# Redesigning a nanobody interface on a peptidase S26 domain

The target is a Peptidase S26 domain-containing protein from Robiginitomaculaceae.

Target sequence: MFEIVKVRGMSMHPTLAPGDYLILTKARSQMKNLRAGFVVVVDHPKFGIIVKRIKSRGANHIRLIGDGTTSTDSDRLGDIPLSWIKGRVRLIITPKGIRRL

Starting nanobody, numbered sequentially from its first residue: QVQLQESGGGSVQAGGSLRLSCVASGSISRILSMDWYRQAPGKQRELVAGILITGSTRYGDFVKGRFTISRDNAKNTVYLQMDSLKPEDTAVYYCAAIVLGDDGSEVSYWGHGTQVTVSS

Co-folded model of the target and the binder:
Amino acid sequence: MFEIVKVRGMSMHPTLAPGDYLILTKARSQMKNLRAGFVVVVDHPKFGIIVKRIKSRGANHIRLIGDGTTSTDSDRLGDIPLSWIKGRVRLIITPKGIRRL
Amino acid sequence: QVQLQESGGGSVQAGGSLRLSCVASGSISRILSMDWYRQAPGKQRELVAGILITGSTRYGDFVKGRFTISRDNAKNTVYLQMDSLKPEDTAVYYCAAIVLGDDGSEVSYWGHGTQVTVSS
Repeated sequence: MFEIVKVRGMSMHPTLAPGDYLILTKARSQMKNLRAGFVVVVDHPKFGIIVKRIKSRGANHIRLIGDGTTSTDSDRLGDIPLSWIKGRVRLIITPKGIRRL
Repeated sequence: QVQLQESGGGSVQAGGSLRLSCVASGSISRILSMDWYRQAPGKQRELVAGILITGSTRYGDFVKGRFTISRDNAKNTVYLQMDSLKPEDTAVYYCAAIVLGDDGSEVSYWGHGTQVTVSS
């Protein structure tokens, strides 16, 4: 199945804008092959639902970065366990249609 | 897999109205958008209208308020109400579905089309 998540912030500008809807998929092959450059949604225990780009991946974690921020945001979030990842985003819905990431 | 069946095409005088229907079947839970396209002889296929899973609608510029797309989720059917028809609206009208693939990409499915003919 899939979920739709609304973009609310500017951390992924200009790739994503507030009011865009993210198509969130969790297919096993996509989660297994997560790598730098992919856009993911994380259910963070402290900060809630966040959307970011993968900066790097280790064996059991990822590090995140926003498209509209410097590398210092990845340091503030630290290592993100893979278990917190809700899914990968490849498609978004805008008022004008469906856009690929 | 998604199957699409158009109906409601036919002949009408200029100024008249037609209502097209498109029924979707198969793996319909993953449909992200249902769209109408048209193609007249010698012309490129062009977007007429679309309705997204969010409920947002879009229209080709030539529509200028004459057509309305709507959806009945209980029947898995999308309608195109075409009013104030002109001879230049004569074309084959196709239903298309944009479907979410298992890998998170998109896949398009197309109906066979229904002819609309508008006489002056």

The structures and binding changes described here all come from a structure prediction model's calculations; nothing was measured in the lab.

## G to L at position 104

The change from G to L at position 104 was predicted to do essentially nothing for binding, so the reference stayed as the starting design. Position 104 lies in CDR3, where the glycine made only light contact with the target's T25, Q30, R90 and L91. In the model, the leucine packed against T25, Q30 and R90, and its backbone hydrogen-bonded to R100. Elsewhere, the binder's D103 lost both its salt bridge and its backbone hydrogen bond to the target's R90, and the binder's L100 no longer packed on T25. The new contacts and the lost ones may simply have offset each other.

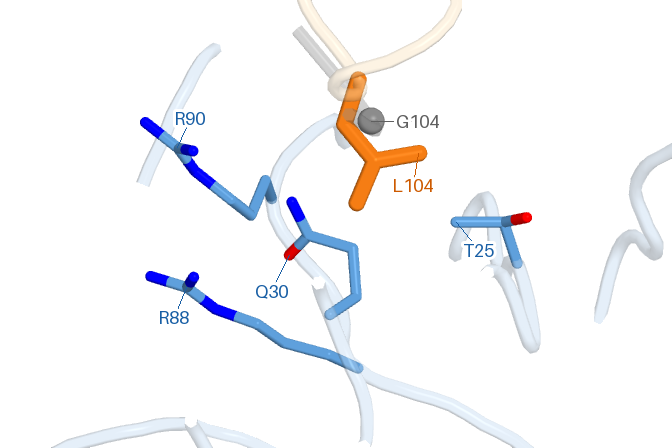
G to L at position 104, with the old side chain in gray, the new one in orange and the target's T25, Q30, R88 and R90 in blue. Only one of the repeated predictions is pictured each time, with dashes for its possible hydrogen bonds; the text goes by what most predictions agree on, which may be fewer bonds.

## L to E at position 52

The flag on L to E at position 52 was a possible loss of affinity, and the predicted loss was large. The starting design remained the reference. This CDR2 leucine packed on the target's I93, G97 and I98, a largely nonpolar patch. For the glutamate, the model gave no reliable placement at the interface. A likely reason is that a negative charge is poorly suited to a spot lined by isoleucines.

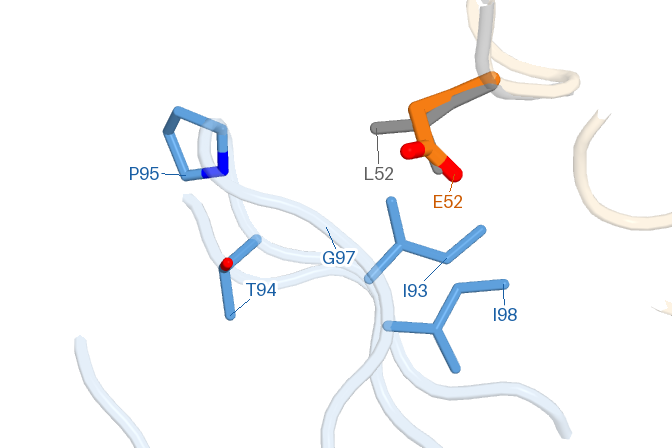
L to E at position 52, laid onto the earlier design's pose, near the target's I93, T94, P95, G97 and I98.

## E to F at position 106

In the E to F mutant at position 106, recognition of the target was predicted to be poorer than in the reference, which was kept. In CDR3, E106 packed on the target's L91 and R100 and formed a salt bridge with R100. The phenylalanine had no dependable contacts in the model. It could have suited L91, but it carries no charge to pair with the arginine, which may be why the mutant fell behind.

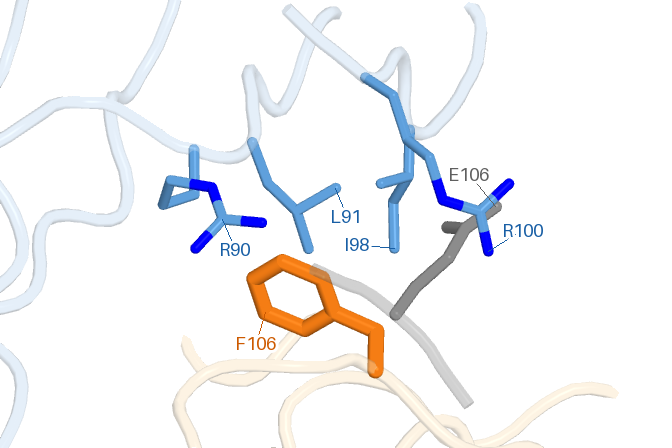
E to F at position 106, near the target's R90, L91, I98 and R100.

## L to F at position 32 with G to D at position 104

Set against the reference, the double mutant with L to F at position 32 and G to D at position 104 was predicted to bind less well, and neither change was kept. In CDR1, L32 packed on the target's F2 and I98, while G104 in CDR3 only grazed T25, Q30, R90 and L91. Neither replacement was placed with confidence. Because the two changes were made together, the loss cannot be assigned to the larger aromatic ring, to the new charge or to either one alone.

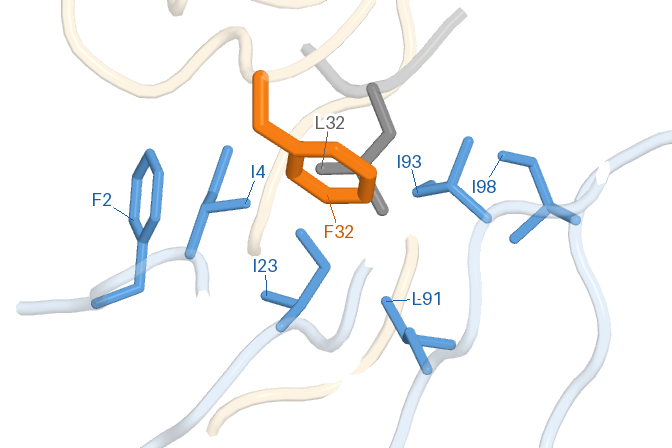
L to F at position 32, near the target's F2, I4, I23, L91, I93 and I98.

## R to K at position 30

The change from R to K at position 30 seemed to help: predicted binding improved, and the mutant became the new reference. Position 30 is in CDR1, where the arginine packed on the target's F2. The lysine packed on the same residue and kept the positive charge. With the contacts unchanged, the model's structure does not explain the gain.

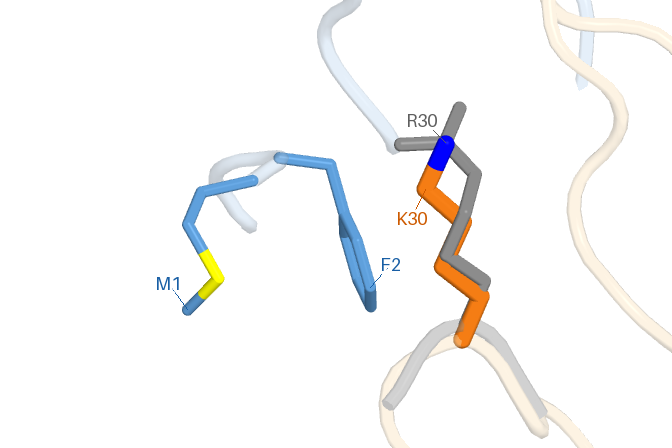
R to K at position 30, beside the target's M1 and F2.

## L to F at position 52 with T to I at position 54

The flag on this pair, L to F at position 52 and T to I at position 54, was a possible gain in affinity. Both changes were carried forward, joining K30 in the reference. Both positions are in CDR2. F52 packed on the same target residues as the leucine had: I93, G97 and I98. At position 54, threonine had packed on Y21 and I93; isoleucine kept both and added I4. The binder's R58 also packed on the target's K96. More nonpolar surface facing a nonpolar patch may account for the gain, but the pair was tested together, so neither change can claim it.

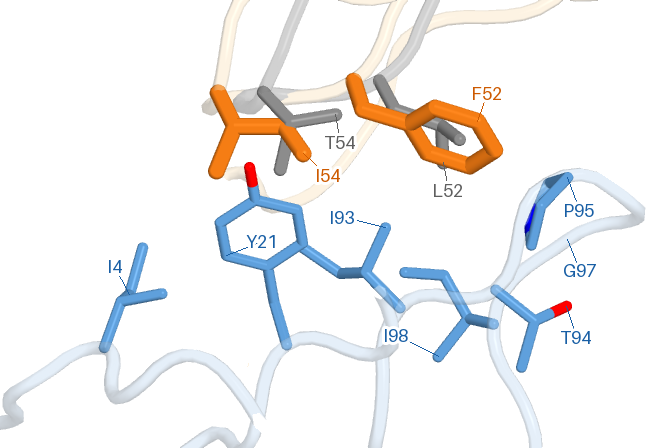
L to F at position 52 and T to I at position 54, near the target's I4, Y21, I93, T94, P95, G97 and I98.

## E to A at position 106

In the E to A mutant at position 106, predicted recognition of the target was much poorer than in the reference, which did not change. The glutamate had packed on the target's L91 and R100 and held a salt bridge with R100. Alanine kept only the contact with L91, and the nanobody settled into a different pose. Alanine's short, uncharged side chain cannot replace the salt bridge, and losing that link probably contributed.

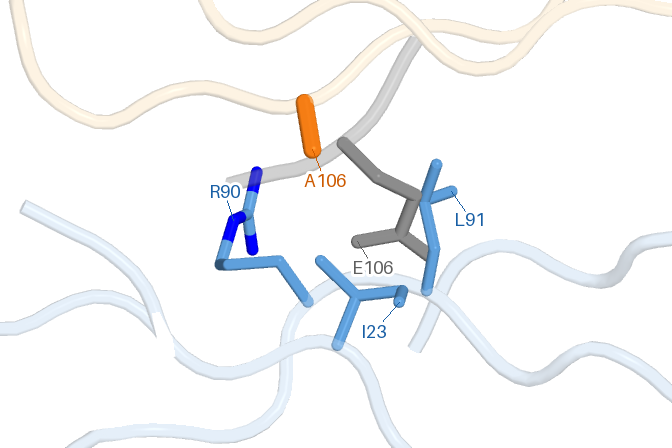
E to A at position 106, with the old binder laid onto the new pose, near the target's I23, R90 and L91.

## I to T at position 54 with E to L at position 106

Compared with the reference, the double mutant carrying I to T at position 54 and E to L at position 106 was predicted to be the weaker binder, so neither change was adopted. T54 packed only on the target's Y21, giving up I4 and I93. L106 packed on L91, I98 and R100 but could not form the salt bridge with R100. Nearby, the binder's R58 lost its packing on K96, and L100 lost I23 and T25. Less nonpolar contact at 54 and a missing charge at 106 are both plausible causes, and this mutant cannot separate them.

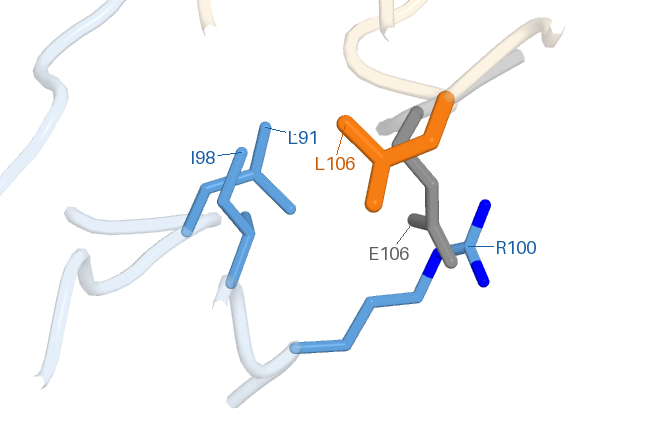
E to L at position 106, near the target's L91, I98 and R100.

## S to G at position 105

The change from S to G at position 105 seemed to help, with better predicted binding, and G105 entered the reference. This CDR3 position lies at the edge of the contact area. Both the serine and the glycine only lightly touched the target's R90 and L91. The one recorded difference was a loss: the binder's E106 no longer packed on R100, though its salt bridge remained. The contacts therefore do not account for the improvement.

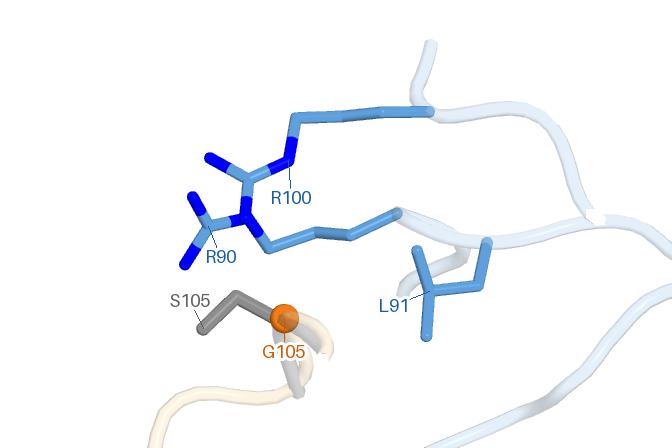
S to G at position 105, near the target's R90, L91 and R100.

## L to D at position 32

The flag on L to D at position 32 was a possible loss of affinity, predicted to be large, and the reference was retained. In that reference, L32 packed on the target's F2, I23 and I98, all nonpolar. The aspartate had no reliable placement there. As with glutamate at position 52, putting a negative charge among greasy side chains is the probable problem.

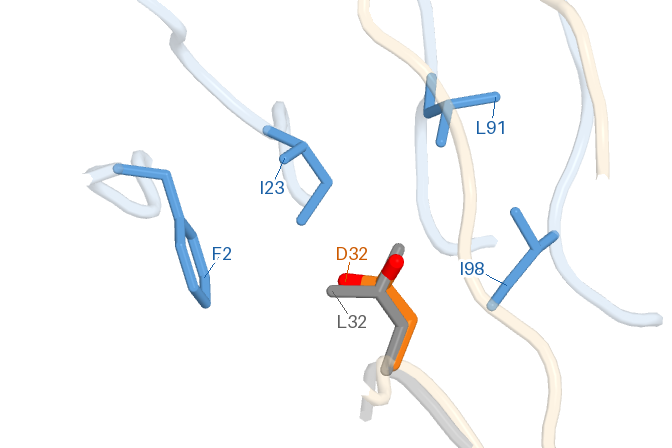
L to D at position 32, laid onto the earlier design's pose, near the target's F2, I23, L91 and I98.

## K to Y at position 30

In the K to Y mutant at position 30, predicted recognition of the target was about equal to that of the reference, and K30 stayed. The lysine made only slight contact with the target's F2. The tyrosine packed on both M1 and F2, yet this extra contact brought no predicted benefit. The contacts alone do not say why.

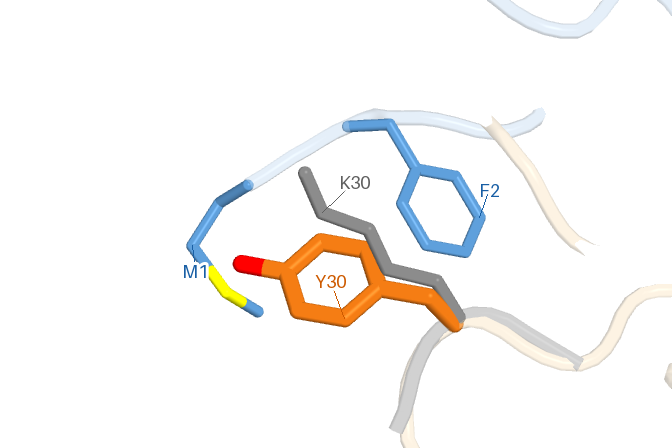
K to Y at position 30, beside the target's M1 and F2.

## L to V at position 32

Against the reference, the L to V mutant at position 32 was predicted to bind far less well, and L32 was kept. Valine is nonpolar too, and it packed on the target's F2, I23, I93 and I98, one residue more than leucine had. The recorded losses were elsewhere: the side chain of the binder's R58 gave up its hydrogen bond to the backbone of K96 and its packing on that residue. Valine's smaller size may have let the surrounding interface shift, at R58's expense.

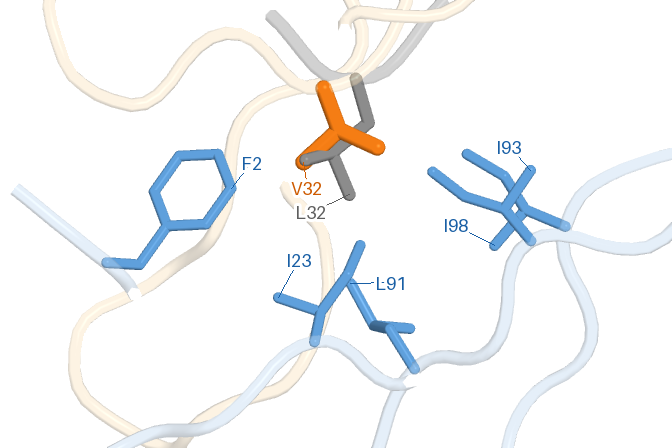
L to V at position 32, near the target's F2, I23, L91, I93 and I98.

## S to I at position 33

The change from S to I at position 33 seemed to hurt predicted binding, and the reference was unchanged. S33, in CDR1, only lightly touched the target's I98. The isoleucine packed on G97 and I98, but the binder's F52 then lost I98 and R58 lost G97. The bulkier side chain probably took space that its neighbors had been using.

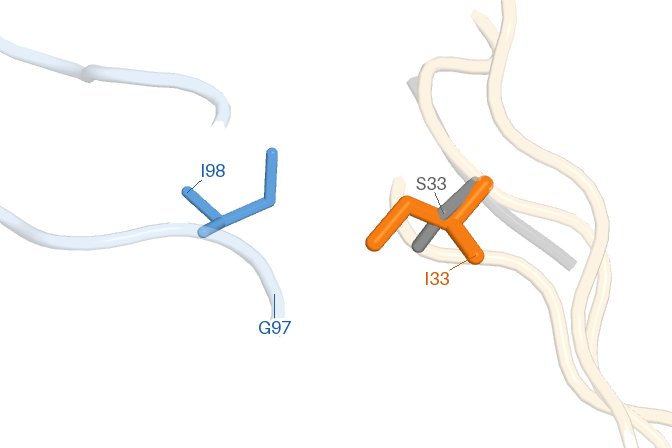
S to I at position 33, near the target's G97 and I98.

## G to L at position 104, in the updated reference

The flag on G to L at position 104, now made alongside K30, F52, I54 and G105, was a possible loss of affinity, and a large one by prediction. G104 was kept. In the starting design the same change had come out even, with the leucine packed on the target. Here the leucine had no reliable placement near T25, Q30, R90 or L91. The contacts do not show which of the earlier changes made the difference, but the result shows that a substitution's effect can depend on its background.

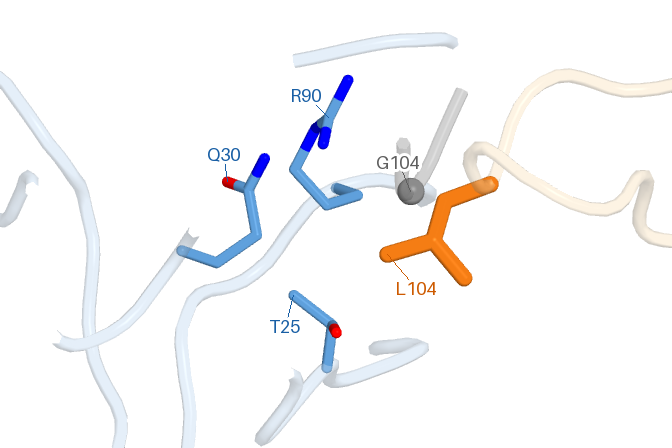
G to L at position 104 in the updated reference, near the target's T25, Q30 and R90.

## E to N at position 106

In the E to N mutant at position 106, recognition of the target was predicted to be improved over the reference, and N106 was carried forward. The glutamate had packed on the target's L91 and formed a salt bridge with R100. The asparagine also packed on L91, and it replaced the salt bridge with two hydrogen bonds to R100, one from its backbone and one from its side chain. Asparagine is uncharged but polar, so it could still engage the arginine, which phenylalanine, alanine and leucine side chains could not do in this way.

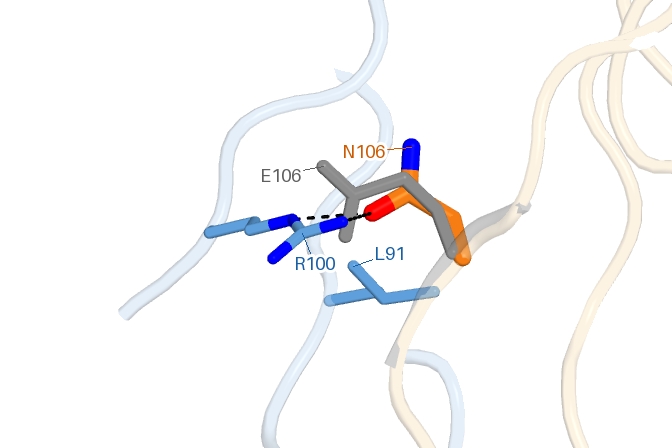
E to N at position 106, near the target's L91 and R100.

## L to S at position 32

Compared with the reference, the L to S mutant at position 32 was predicted to be much the weaker binder, and L32 remained. The leucine packed on the target's F2, I23 and I98; the serine was not placed with confidence. Serine is small and polar, so it probably offers this nonpolar pocket too little to hold.

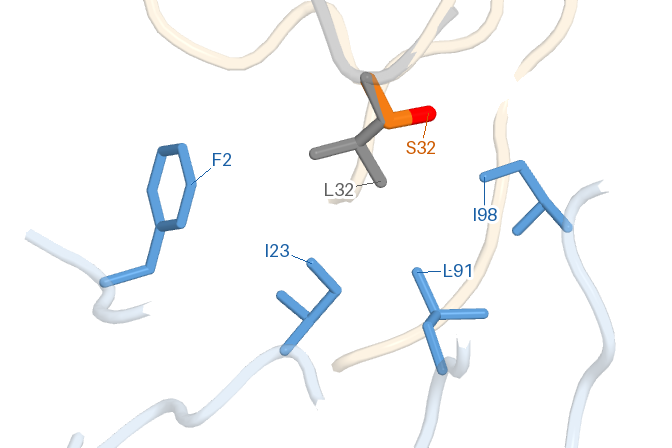
L to S at position 32, laid onto the earlier design's pose, near the target's F2, I23, L91 and I98.

## S to D at position 33

The change from S to D at position 33 seemed to hurt predicted binding badly, and S33 was kept. The serine had only a light contact with the target's I98, and the aspartate had no reliable placement. A negative charge beside an isoleucine is a plausible cause, even where the original residue contributed little contact.

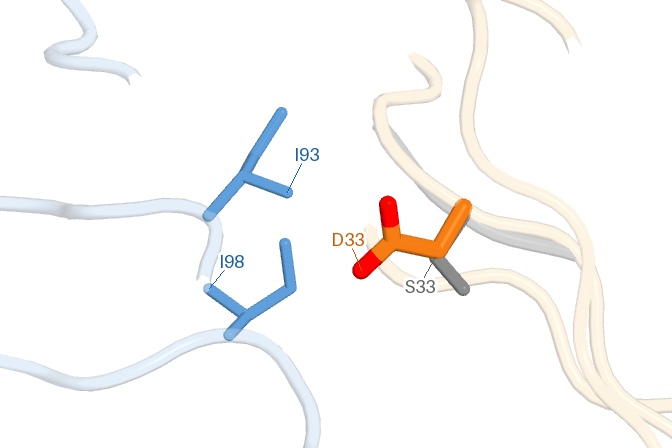
S to D at position 33, laid onto the earlier design's pose, near the target's I93 and I98.

## F to R at position 52

The flag on F to R at position 52 was a possible loss of affinity, again large by prediction, and F52 stayed in the reference. The phenylalanine packed on the target's I93, G97 and I98. The arginine kept only I93, while its side chain gained hydrogen bonds to the backbone of T94 and P95. Those bonds apparently did not make up for the lost nonpolar packing.

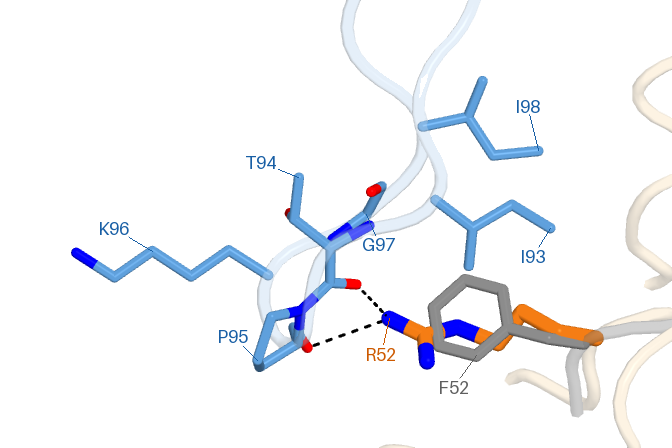
F to R at position 52, near the target's I93, T94, P95, K96, G97 and I98.

## The final design

The best design carried five changes from the start: R to K at position 30, L to F at 52, T to I at 54, S to G at 105 and E to N at 106. It was predicted to bind far better than the starting nanobody, and its modelled interface was confident.

Final sequence: QVQLQESGGGSVQAGGSLRLSCVASGSISKILSMDWYRQAPGKQRELVAGIFIIGSTRYGDFVKGRFTISRDNAKNTVYLQMDSLKPEDTAVYYCAAIVLGDDGGNVSYWGHGTQVTVSS

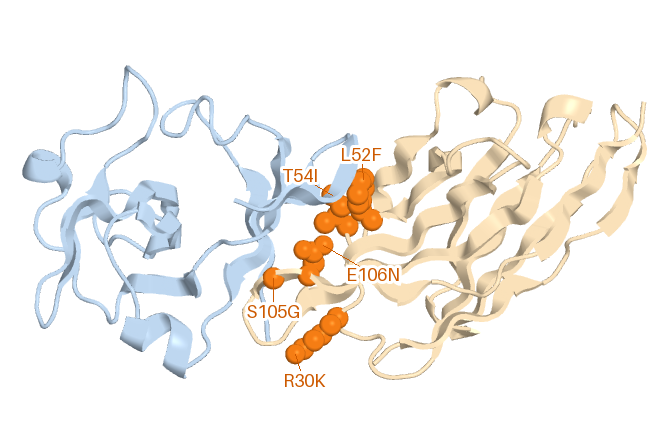
The whole final complex, with the target in pale blue, the binder in pale orange and the changed side chains as orange spheres.

## What this target wants from a binder

The predictions favored a nonpolar center with polar contacts around it. At position 32, leucine was the best choice tested: aspartate, serine and even valine each cost a great deal, and phenylalanine did worse in a pair. Position 52 wanted a nonpolar side chain facing the target's I93, G97 and I98. Leucine and phenylalanine both served, while glutamate and arginine did not. Isoleucine looked favorable at position 54, against I4, Y21 and I93, but it was only ever tested alongside another change.

At position 106, the predictions favored a side chain that packs on L91 and also makes a polar link to R100. Asparagine did this best and glutamate came next. Phenylalanine and alanine fell short, as did leucine in a pair.

Small residues suited the less buried positions. Serine at 33 was better than isoleucine or aspartate, and glycine was preferred to serine at 105. Glycine was the safer choice at 104, where leucine was neutral in one background and costly in another. Position 30 was more forgiving, with lysine ahead of arginine and level with tyrosine.

The binder's I53, R58, I98, L100 and D103 also contacted the target in the final model. They were never varied, so their importance is inferred from contacts alone. Above all, the predictions advise against placing charge in the nonpolar center, and against counting new contacts without checking what neighboring residues lose.